The target is the acyl carrier protein of Methylomagnum ishizawai.

Target sequence: MPQASQVHQWMISYLGELLDLPEADIDPEAHLANYGLDSTDVMVIAGALEEQFSLEVDPIFFLRNATVKDIVDDLKNSGIVG

Starting antibody Fv, numbered sequentially along each chain (H: heavy, L: light; target residues carry no prefix): VH: QVQLQESGAELVRPGASVKLSCKASGYTSTFDVDNWVKQRPGQGLEWIGNIFTRWDFINYNQKFKDKATLTVDKSSNTAYIQLSSPTSEDSAVYYCTRQGVRTEYWGQGTTLTVSA VL: DIQLTQSPALMSASPGEKVTMTCSASSSDYEYYWYQQKPRSSPKPWIYLTSNLASGVPARFSGSGSGTSYSLTISSMEAEDAATYYCQQDDGFIYTFGGGTKLELK

The two are predicted to dock like this:
């Protein structure tokens, strides 16, 4: 079972590469739409996350959350990550 | 660079089922989203439906639920739309799209003509 | 059913004129996009998430809006901007296109 901190860091690194930004400029509490990411982008990112950590998650977890922090917290509170 | 190659123009008789294809080439991923869009001559765009390939999750515009069947062959990276019982109202250009993270590609369109 | 109404359906502009077209929705809580289509060509993504220009789109284009009212603006019309523009909304799963605004060079 992946740890919340591992998933969080992976998402920050993934977004940094995607957006061509330093990881320090990725604010985990900022709304993902502030980075030009729409709901379909979030779904595609969710697929990449599931592949990276060998997870299977109802996609609604990603669409109901607006930030990296909220996504990771939701996964943790649901017992999917540690 | 992704390119979407749609199947060639089709002329069919009413009621003769037809299946159109959309092959993606270049780099793509298994968690991209495939869409189909209809455009009648001189008319606007109508979204038919999509497939979220990772989950085999399919969504349809209710108008097309009983007309169109969407499938994907992951091994050949090809999306399909099958149209049941075509009528002249189905004569249109059919576009496929593929969406990835901040990317969106469109095919060239397939013209379907359903004879009178 | 979700309704997405574009206005005007047809408009003309001379080179250098400011152009604004609108897209109105029957409900909120959707994401908004614009596409450009020229005759005998597939639509091209033009503006995403209300205001972000797609790659290669000239800086004279801008998008704005909130709630149920959105617009596409060309600060100074160029001949190459003559096209049909479609707005689109989606909730991540279900997509809807507007009827289009045909922009002609005057």

All structures and binding effects here are computed predictions, and only experiments could confirm them.

The first trial was H:Trp55Ser + H:Gly100Arg. The tryptophan, in CDR-H2, lay against Met43, Ala46, Gly47, Glu50 and Pro59 and hydrogen-bonded to Glu50, while the CDR-H3 glycine grazed Asp41 and Val44. The variant was far inferior by the score, leaving the starting design as the parent. No reliable pose emerged. Losing the broad ring or crowding the glycine's site could each be responsible.

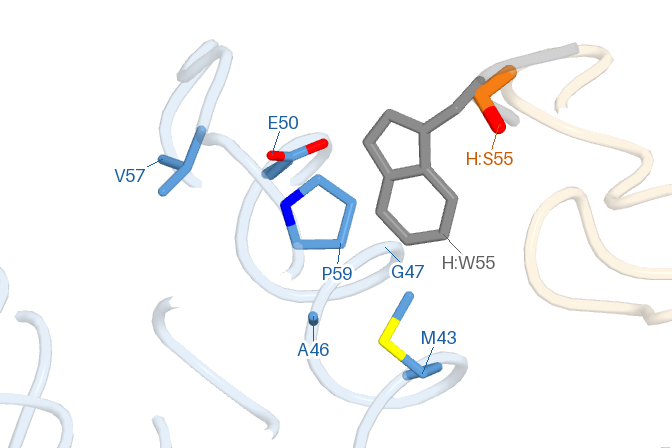
H:Trp55Ser laid onto the parent's pose near Met43, Glu50 and Pro59, with the old side chain gray, the new one orange and target residues blue. The close-ups each come from a single predicted structure, whose polar contacts are dashed; some don't hold up in repeat predictions, and the text doesn't count them.

Trial 2, H:Asp32Asn, neutralized a CDR-H1 residue that only brushed Val44. Predicted binding was essentially unchanged, and the parent stayed. Asparagine made no lasting contact, suggesting that this charge mattered little.

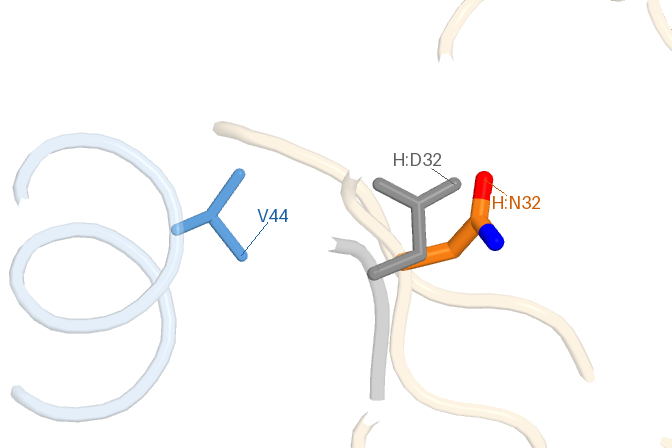
H:Asp32Asn beside Val44.

Trial 3, H:Arg54His, replaced a CDR-H2 arginine that rested on Gly47 and formed a salt bridge with Glu50. The modelled interface improved, and this became the parent. Histidine kept the Gly47 contact and hydrogen-bonded to Glu50, while the pose shifted and H:Trp55 lost its own bond to that glutamate. A compact ring may fit this helix face better than a long, flexible chain.

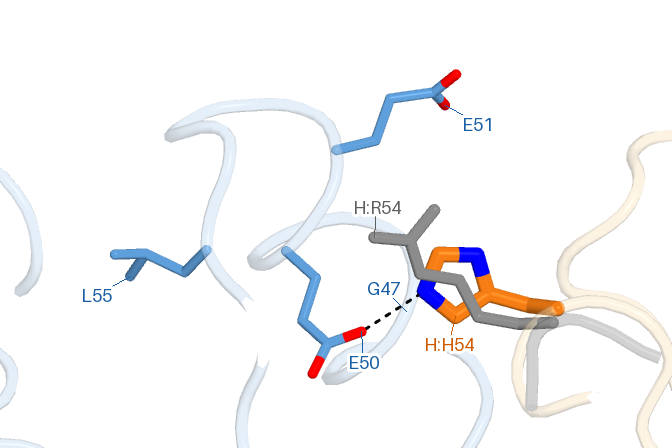
H:Arg54His with Gly47, Glu50 and Glu51.

In trial 4, H:Gln99Lys put a positive charge where a CDR-H3 glutamine leaned on Thr40. The swap was expected to hurt and was dropped. In a shifted pose, lysine still touched Thr40 but found no salt bridge, so it may have paid the cost of shedding water without compensation.

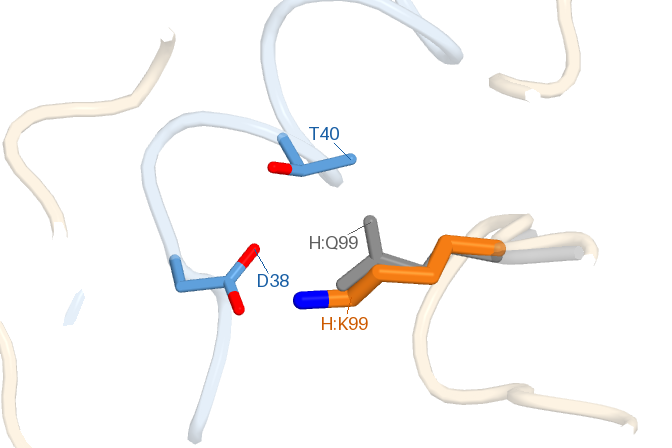
H:Gln99Lys near Asp38 and Thr40.

Trial 5 was H:Trp55Arg. In this parent, the tryptophan covered Met43, Ala46, Glu50 and Pro59 and hydrogen-bonded to the Met43 backbone. The variant was a poorer predicted binder and was discarded. The pose moved, and arginine engaged only Glu50. Its salt bridge apparently could not replace the ring's broad, largely nonpolar coverage.

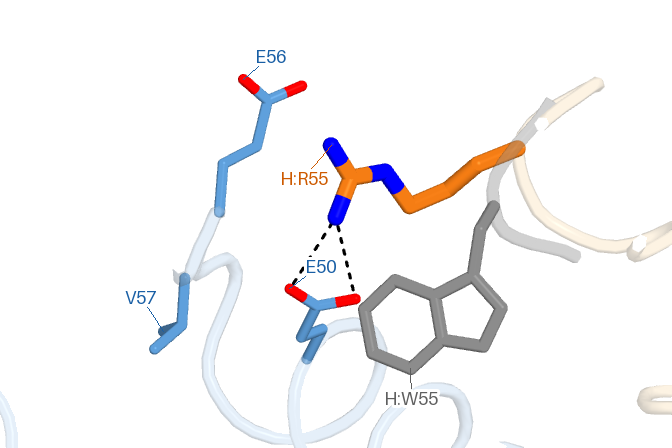
H:Trp55Arg near Glu50, Glu56 and Val57, with the old binder laid onto the new pose.

Trial 6 combined H:Gln99Tyr + L:Leu49Ile + L:Asp91Ser + L:Gly92Ile. The glutamine touched Thr40, and the CDR-L2 leucine lay along the target's loop at Gly36, Leu37 and Asp38. In CDR-L3, the aspartate had no steady partner and the glycine skimmed Ser39 and Thr40. The modelled interface deteriorated, so the parent was kept. With the pose shifted, tyrosine still met Thr40 and L:Phe93 reached Ser39, but L:Ile49 lost Leu37 and neither new CDR-L3 residue engaged the target. A poorer fit to the loop is plausible, though no swap was isolated.

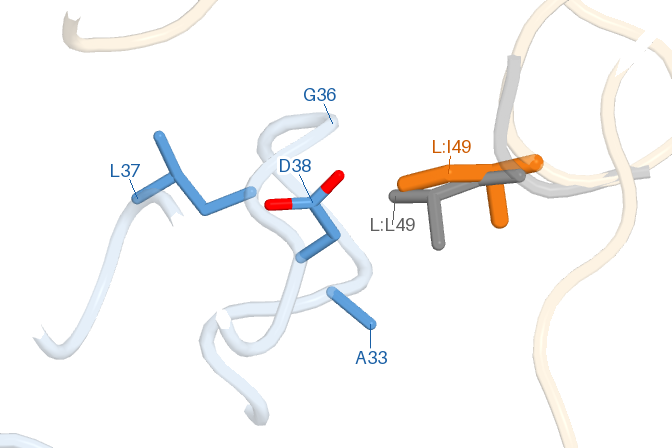
L:Leu49Ile with Ala33, Gly36, Leu37 and Asp38.

Trial 7 was H:Phe52Leu + L:Tyr95Trp. The CDR-H2 phenylalanine sat against Met43, and the CDR-L3 tyrosine hydrogen-bonded to Thr40. The result was expected to be a much weaker binder and was set aside. It had no dependable pose. Shrinking the Met43 partner, or trading a hydroxyl for a bulkier ring, may have spoiled the fit.

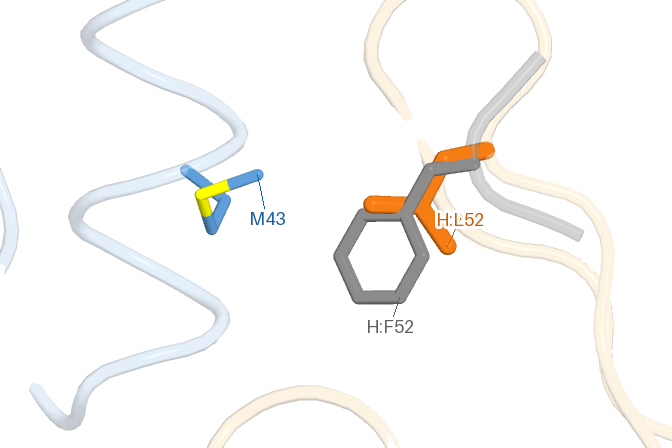
H:Phe52Leu beside Met43.

Trial 8, L:Tyr48Glu + L:Tyr95Phe, changed a framework tyrosine resting on Gly36 and the tyrosine bonded to Thr40. It was inferior by the score and was not kept. The pose shifted, glutamate made no stable contact, and phenylalanine, lacking the hydroxyl, scarcely reached Thr40. Either loss could matter, as could adding negative charge near an acidic target.

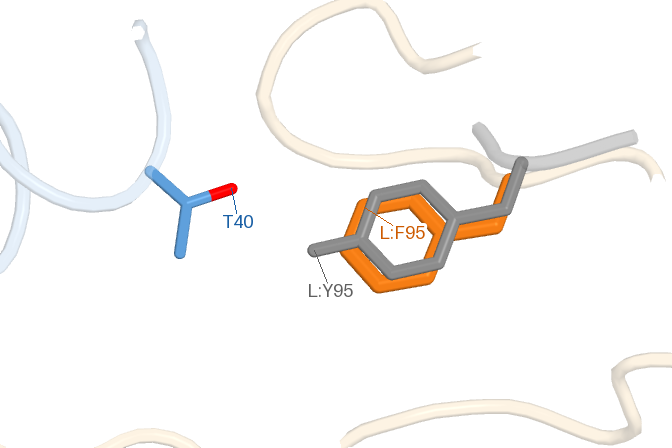
L:Tyr95Phe beside Thr40.

In trial 9, L:Tyr48Thr + L:Leu49Gln altered neighbors that together covered the loop from Gly36 to Asp38. The pair was expected to hurt badly, and the parent stood. The complex could not be placed with confidence. Smaller or more polar side chains probably cover this loop poorly, although the two effects cannot be separated.

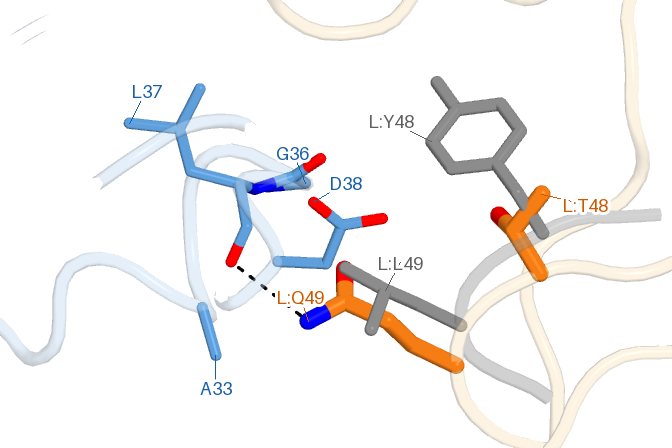
L:Tyr48Thr + L:Leu49Gln with Ala33, Gly36, Leu37 and Asp38.

Trial 10 was H:His54Arg + L:Phe93Met. The histidine touched Gly47 and bonded to Glu50, while the CDR-L3 phenylalanine contacted Met43 and Leu63. This poorer predicted binder was rejected. In an altered pose, arginine regained its salt bridge and H:Trp55 its bond to Glu50, but arginine left Gly47 and methionine reached only Leu63. The result agreed with the earlier preference for histidine, though methionine may have contributed.

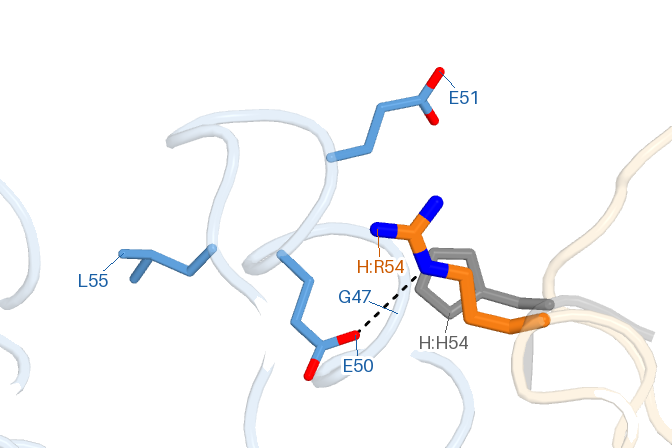
H:His54Arg with Gly47, Glu50 and Glu51.

Trial 11 paired H:Gln99Lys + L:Tyr33His. The glutamine touched Thr40, and the CDR-L1 tyrosine pressed against Asp38 and hydrogen-bonded to it. The variant was superior by the score and became the parent. The pose shifted, and lysine now formed a salt bridge with Asp38 while keeping Thr40. Histidine touched Asp38 without the hydrogen bond, and the L:Gly92 backbone bonded to Thr40. Since lysine alone had been unfavorable, the smaller histidine may have opened its route to Asp38. Histidine was not tested alone.

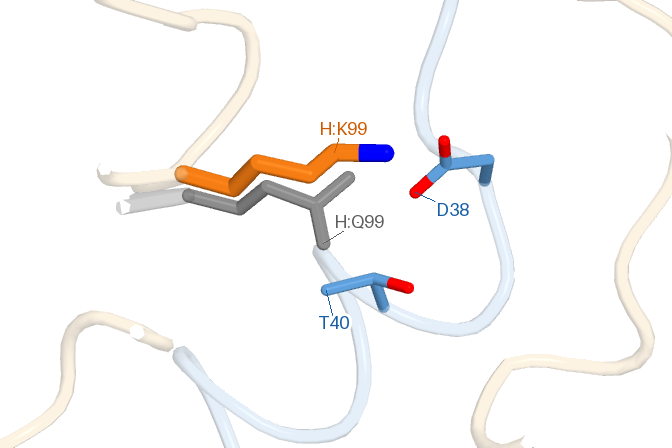
H:Gln99Lys with Asp38 and Thr40.

Trial 12, H:Phe52Arg + L:Phe93Tyr, changed two rings that touched Met43, the latter also reaching Leu63. The modelled interface deteriorated sharply, and both swaps were dropped. The new residues kept those partners, but H:Val33 lost Thr40, H:Val101 lost Ile45, and the L:Gly92 backbone bond disappeared. Added polarity beside the nonpolar Met43 may have unsettled the surrounding packing.

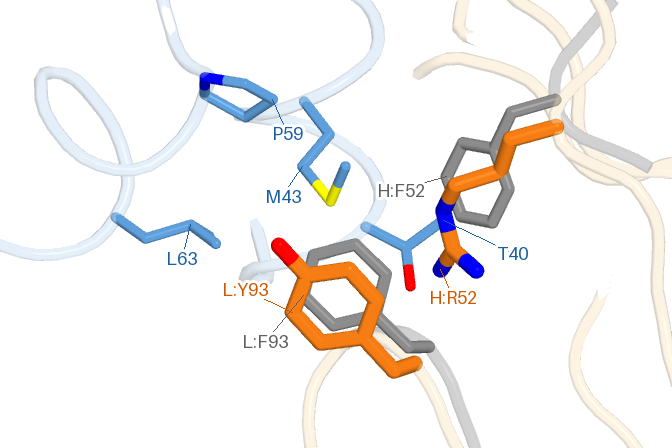
H:Phe52Arg + L:Phe93Tyr with Thr40, Met43, Pro59 and Leu63.

Trial 13 was H:Arg102Ser. This CDR-H3 arginine stretched across Leu19, Gly36 and Leu37, hydrogen-bonded to the Tyr35 backbone, and bonded to Asp41 through its own backbone. The variant was expected to be a weaker binder, so arginine stayed. Serine retained only the backbone bond to Asp41. Elsewhere, H:Trp55 regained its Glu50 bond and L:Gly92 lost its bond to Thr40. Arginine's value probably lay in its reach, with a stem for packing and a tip for hydrogen bonding.

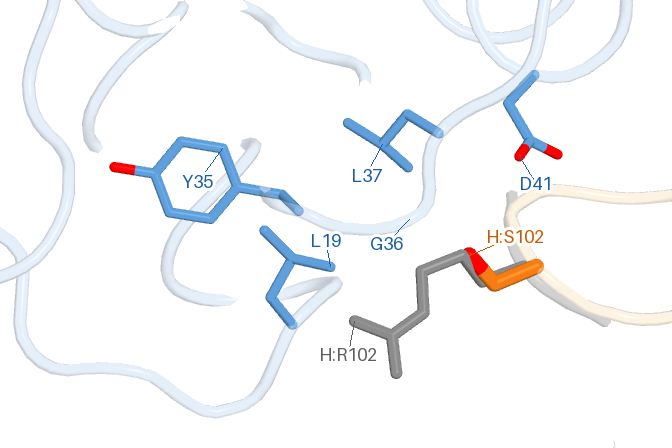
H:Arg102Ser with Leu19, Tyr35, Gly36, Leu37 and Asp41.

Trial 14 was H:Trp55Ser + L:Asp91Glu. The tryptophan spanned Met43, Ala46, Gly47, Glu50 and Pro59, whereas the aspartate just grazed Ser39. The variant was a far poorer predicted binder and was not adopted. Neither new residue held a contact, and H:His54 lost its bond to Glu50. The missing ring was the likelier cause, consistent with the earlier replacements there.

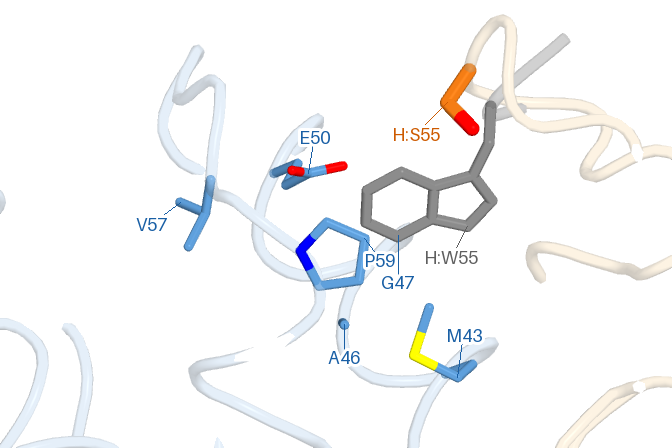
H:Trp55Ser with Met43, Ala46, Gly47, Glu50 and Pro59.

In trial 15, L:Asp90Asn + L:Phe93Leu changed a CDR-L3 aspartate close to the like-charged Asp38 and the ring touching Met43 and Leu63. The pair was expected to help and was carried forward. Asparagine lightly touched Asp38 and Thr40, and leucine kept only Leu63. L:His33 gained a hydrogen bond to Asp38, while L:Gly92 lost its bond to Thr40. Relief of charge repulsion is a plausible reason, but leucine's share is unknown.

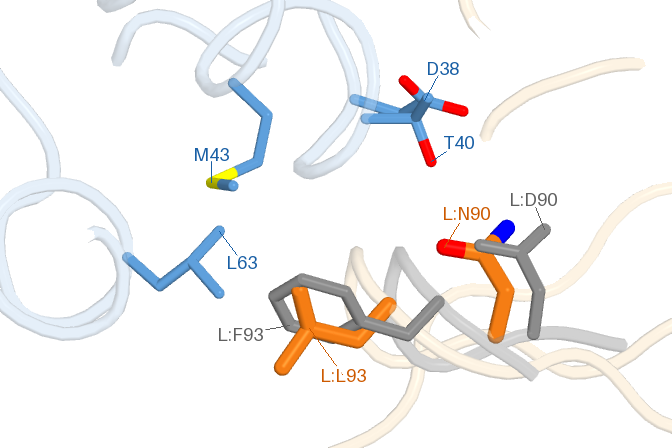
L:Asp90Asn + L:Phe93Leu with Asp38, Thr40, Met43 and Leu63.

Trial 16 combined H:Phe31His + L:Thr50Ile + L:Asn52Val + L:Asp91Glu. The CDR-H1 phenylalanine lay on Val44, Gly47, Ala48 and Glu51. Neither CDR-L2 residue had a steady contact, and the aspartate brushed Ser39. The modelled interface improved, and all these swaps were kept. Histidine preserved the ring's packing and added a hydrogen bond to Glu51, valine reached Gly36, and isoleucine and glutamate made no lasting contact. H:Phe52 gained Thr40, H:Phe57 reached Met43, and H:Trp55 bonded to the Met43 backbone, although H:Lys99 left Thr40. The added bond and packing may explain the gain, but no single swap can be credited.

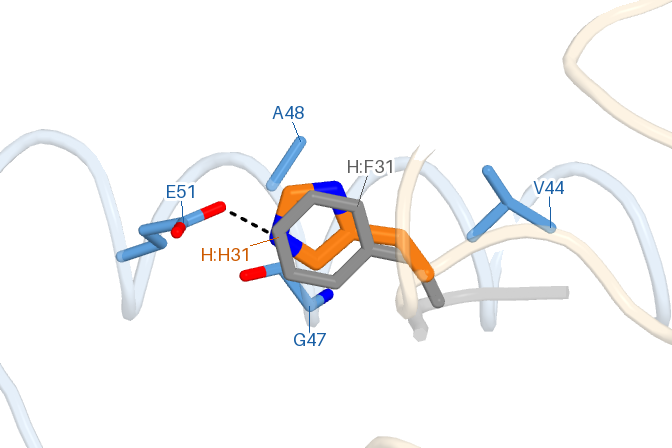
H:Phe31His with Val44, Gly47, Ala48 and Glu51.

That design was the best overall, far superior to the start by the score and with a confidently modelled interface. It carried H:Phe31His + H:Arg54His + H:Gln99Lys + L:Tyr33His + L:Thr50Ile + L:Asn52Val + L:Asp90Asn + L:Asp91Glu + L:Phe93Leu.

Final sequences: VH: QVQLQESGAELVRPGASVKLSCKASGYTSTHDVDNWVKQRPGQGLEWIGNIFTHWDFINYNQKFKDKATLTVDKSSNTAYIQLSSPTSEDSAVYYCTRKGVRTEYWGQGTTLTVSA VL: DIQLTQSPALMSASPGEKVTMTCSASSSDYEYHWYQQKPRSSPKPWIYLISVLASGVPARFSGSGSGTSYSLTISSMEAEDAATYYCQQNEGLIYTFGGGTKLELK

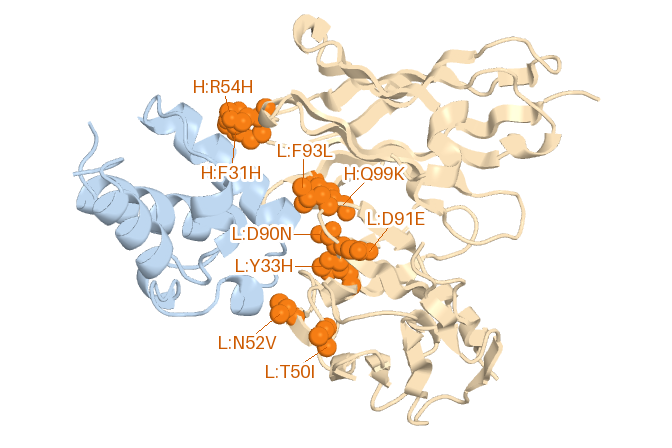
The whole final complex, with the target pale blue, the binder pale orange and side chains that differ from the start as orange spheres.

The predictions favored broad nonpolar coverage of the helix around Met43, with tryptophan at H:55 and phenylalanine at H:52. Histidines at H:31 and H:54 suited its acidic end, packing while hydrogen-bonding to Glu51 and Glu50. H:Val101, never varied, sat against Tyr14, Leu18, Val44 and Ile45. Along the neighboring loop, the models favored the long H:Arg102 together with L:Tyr48 and L:Leu49. Around Asp38 they favored hydrogen-bond donors: L:His33, L:Asn90 and L:Tyr95, which also bonded to Thr40. Lysine at H:99 was favorable only alongside L:His33, and its salt bridge was not among the final model's contacts.

The predictions argued against shrinking the large contact residues, putting charged side chains on the Met43 patch, or giving up packing for a salt bridge. They also suggested avoiding an acid at L:90 beside Asp38, although nearby L:Glu31 persisted while hydrogen-bonding to Ser39.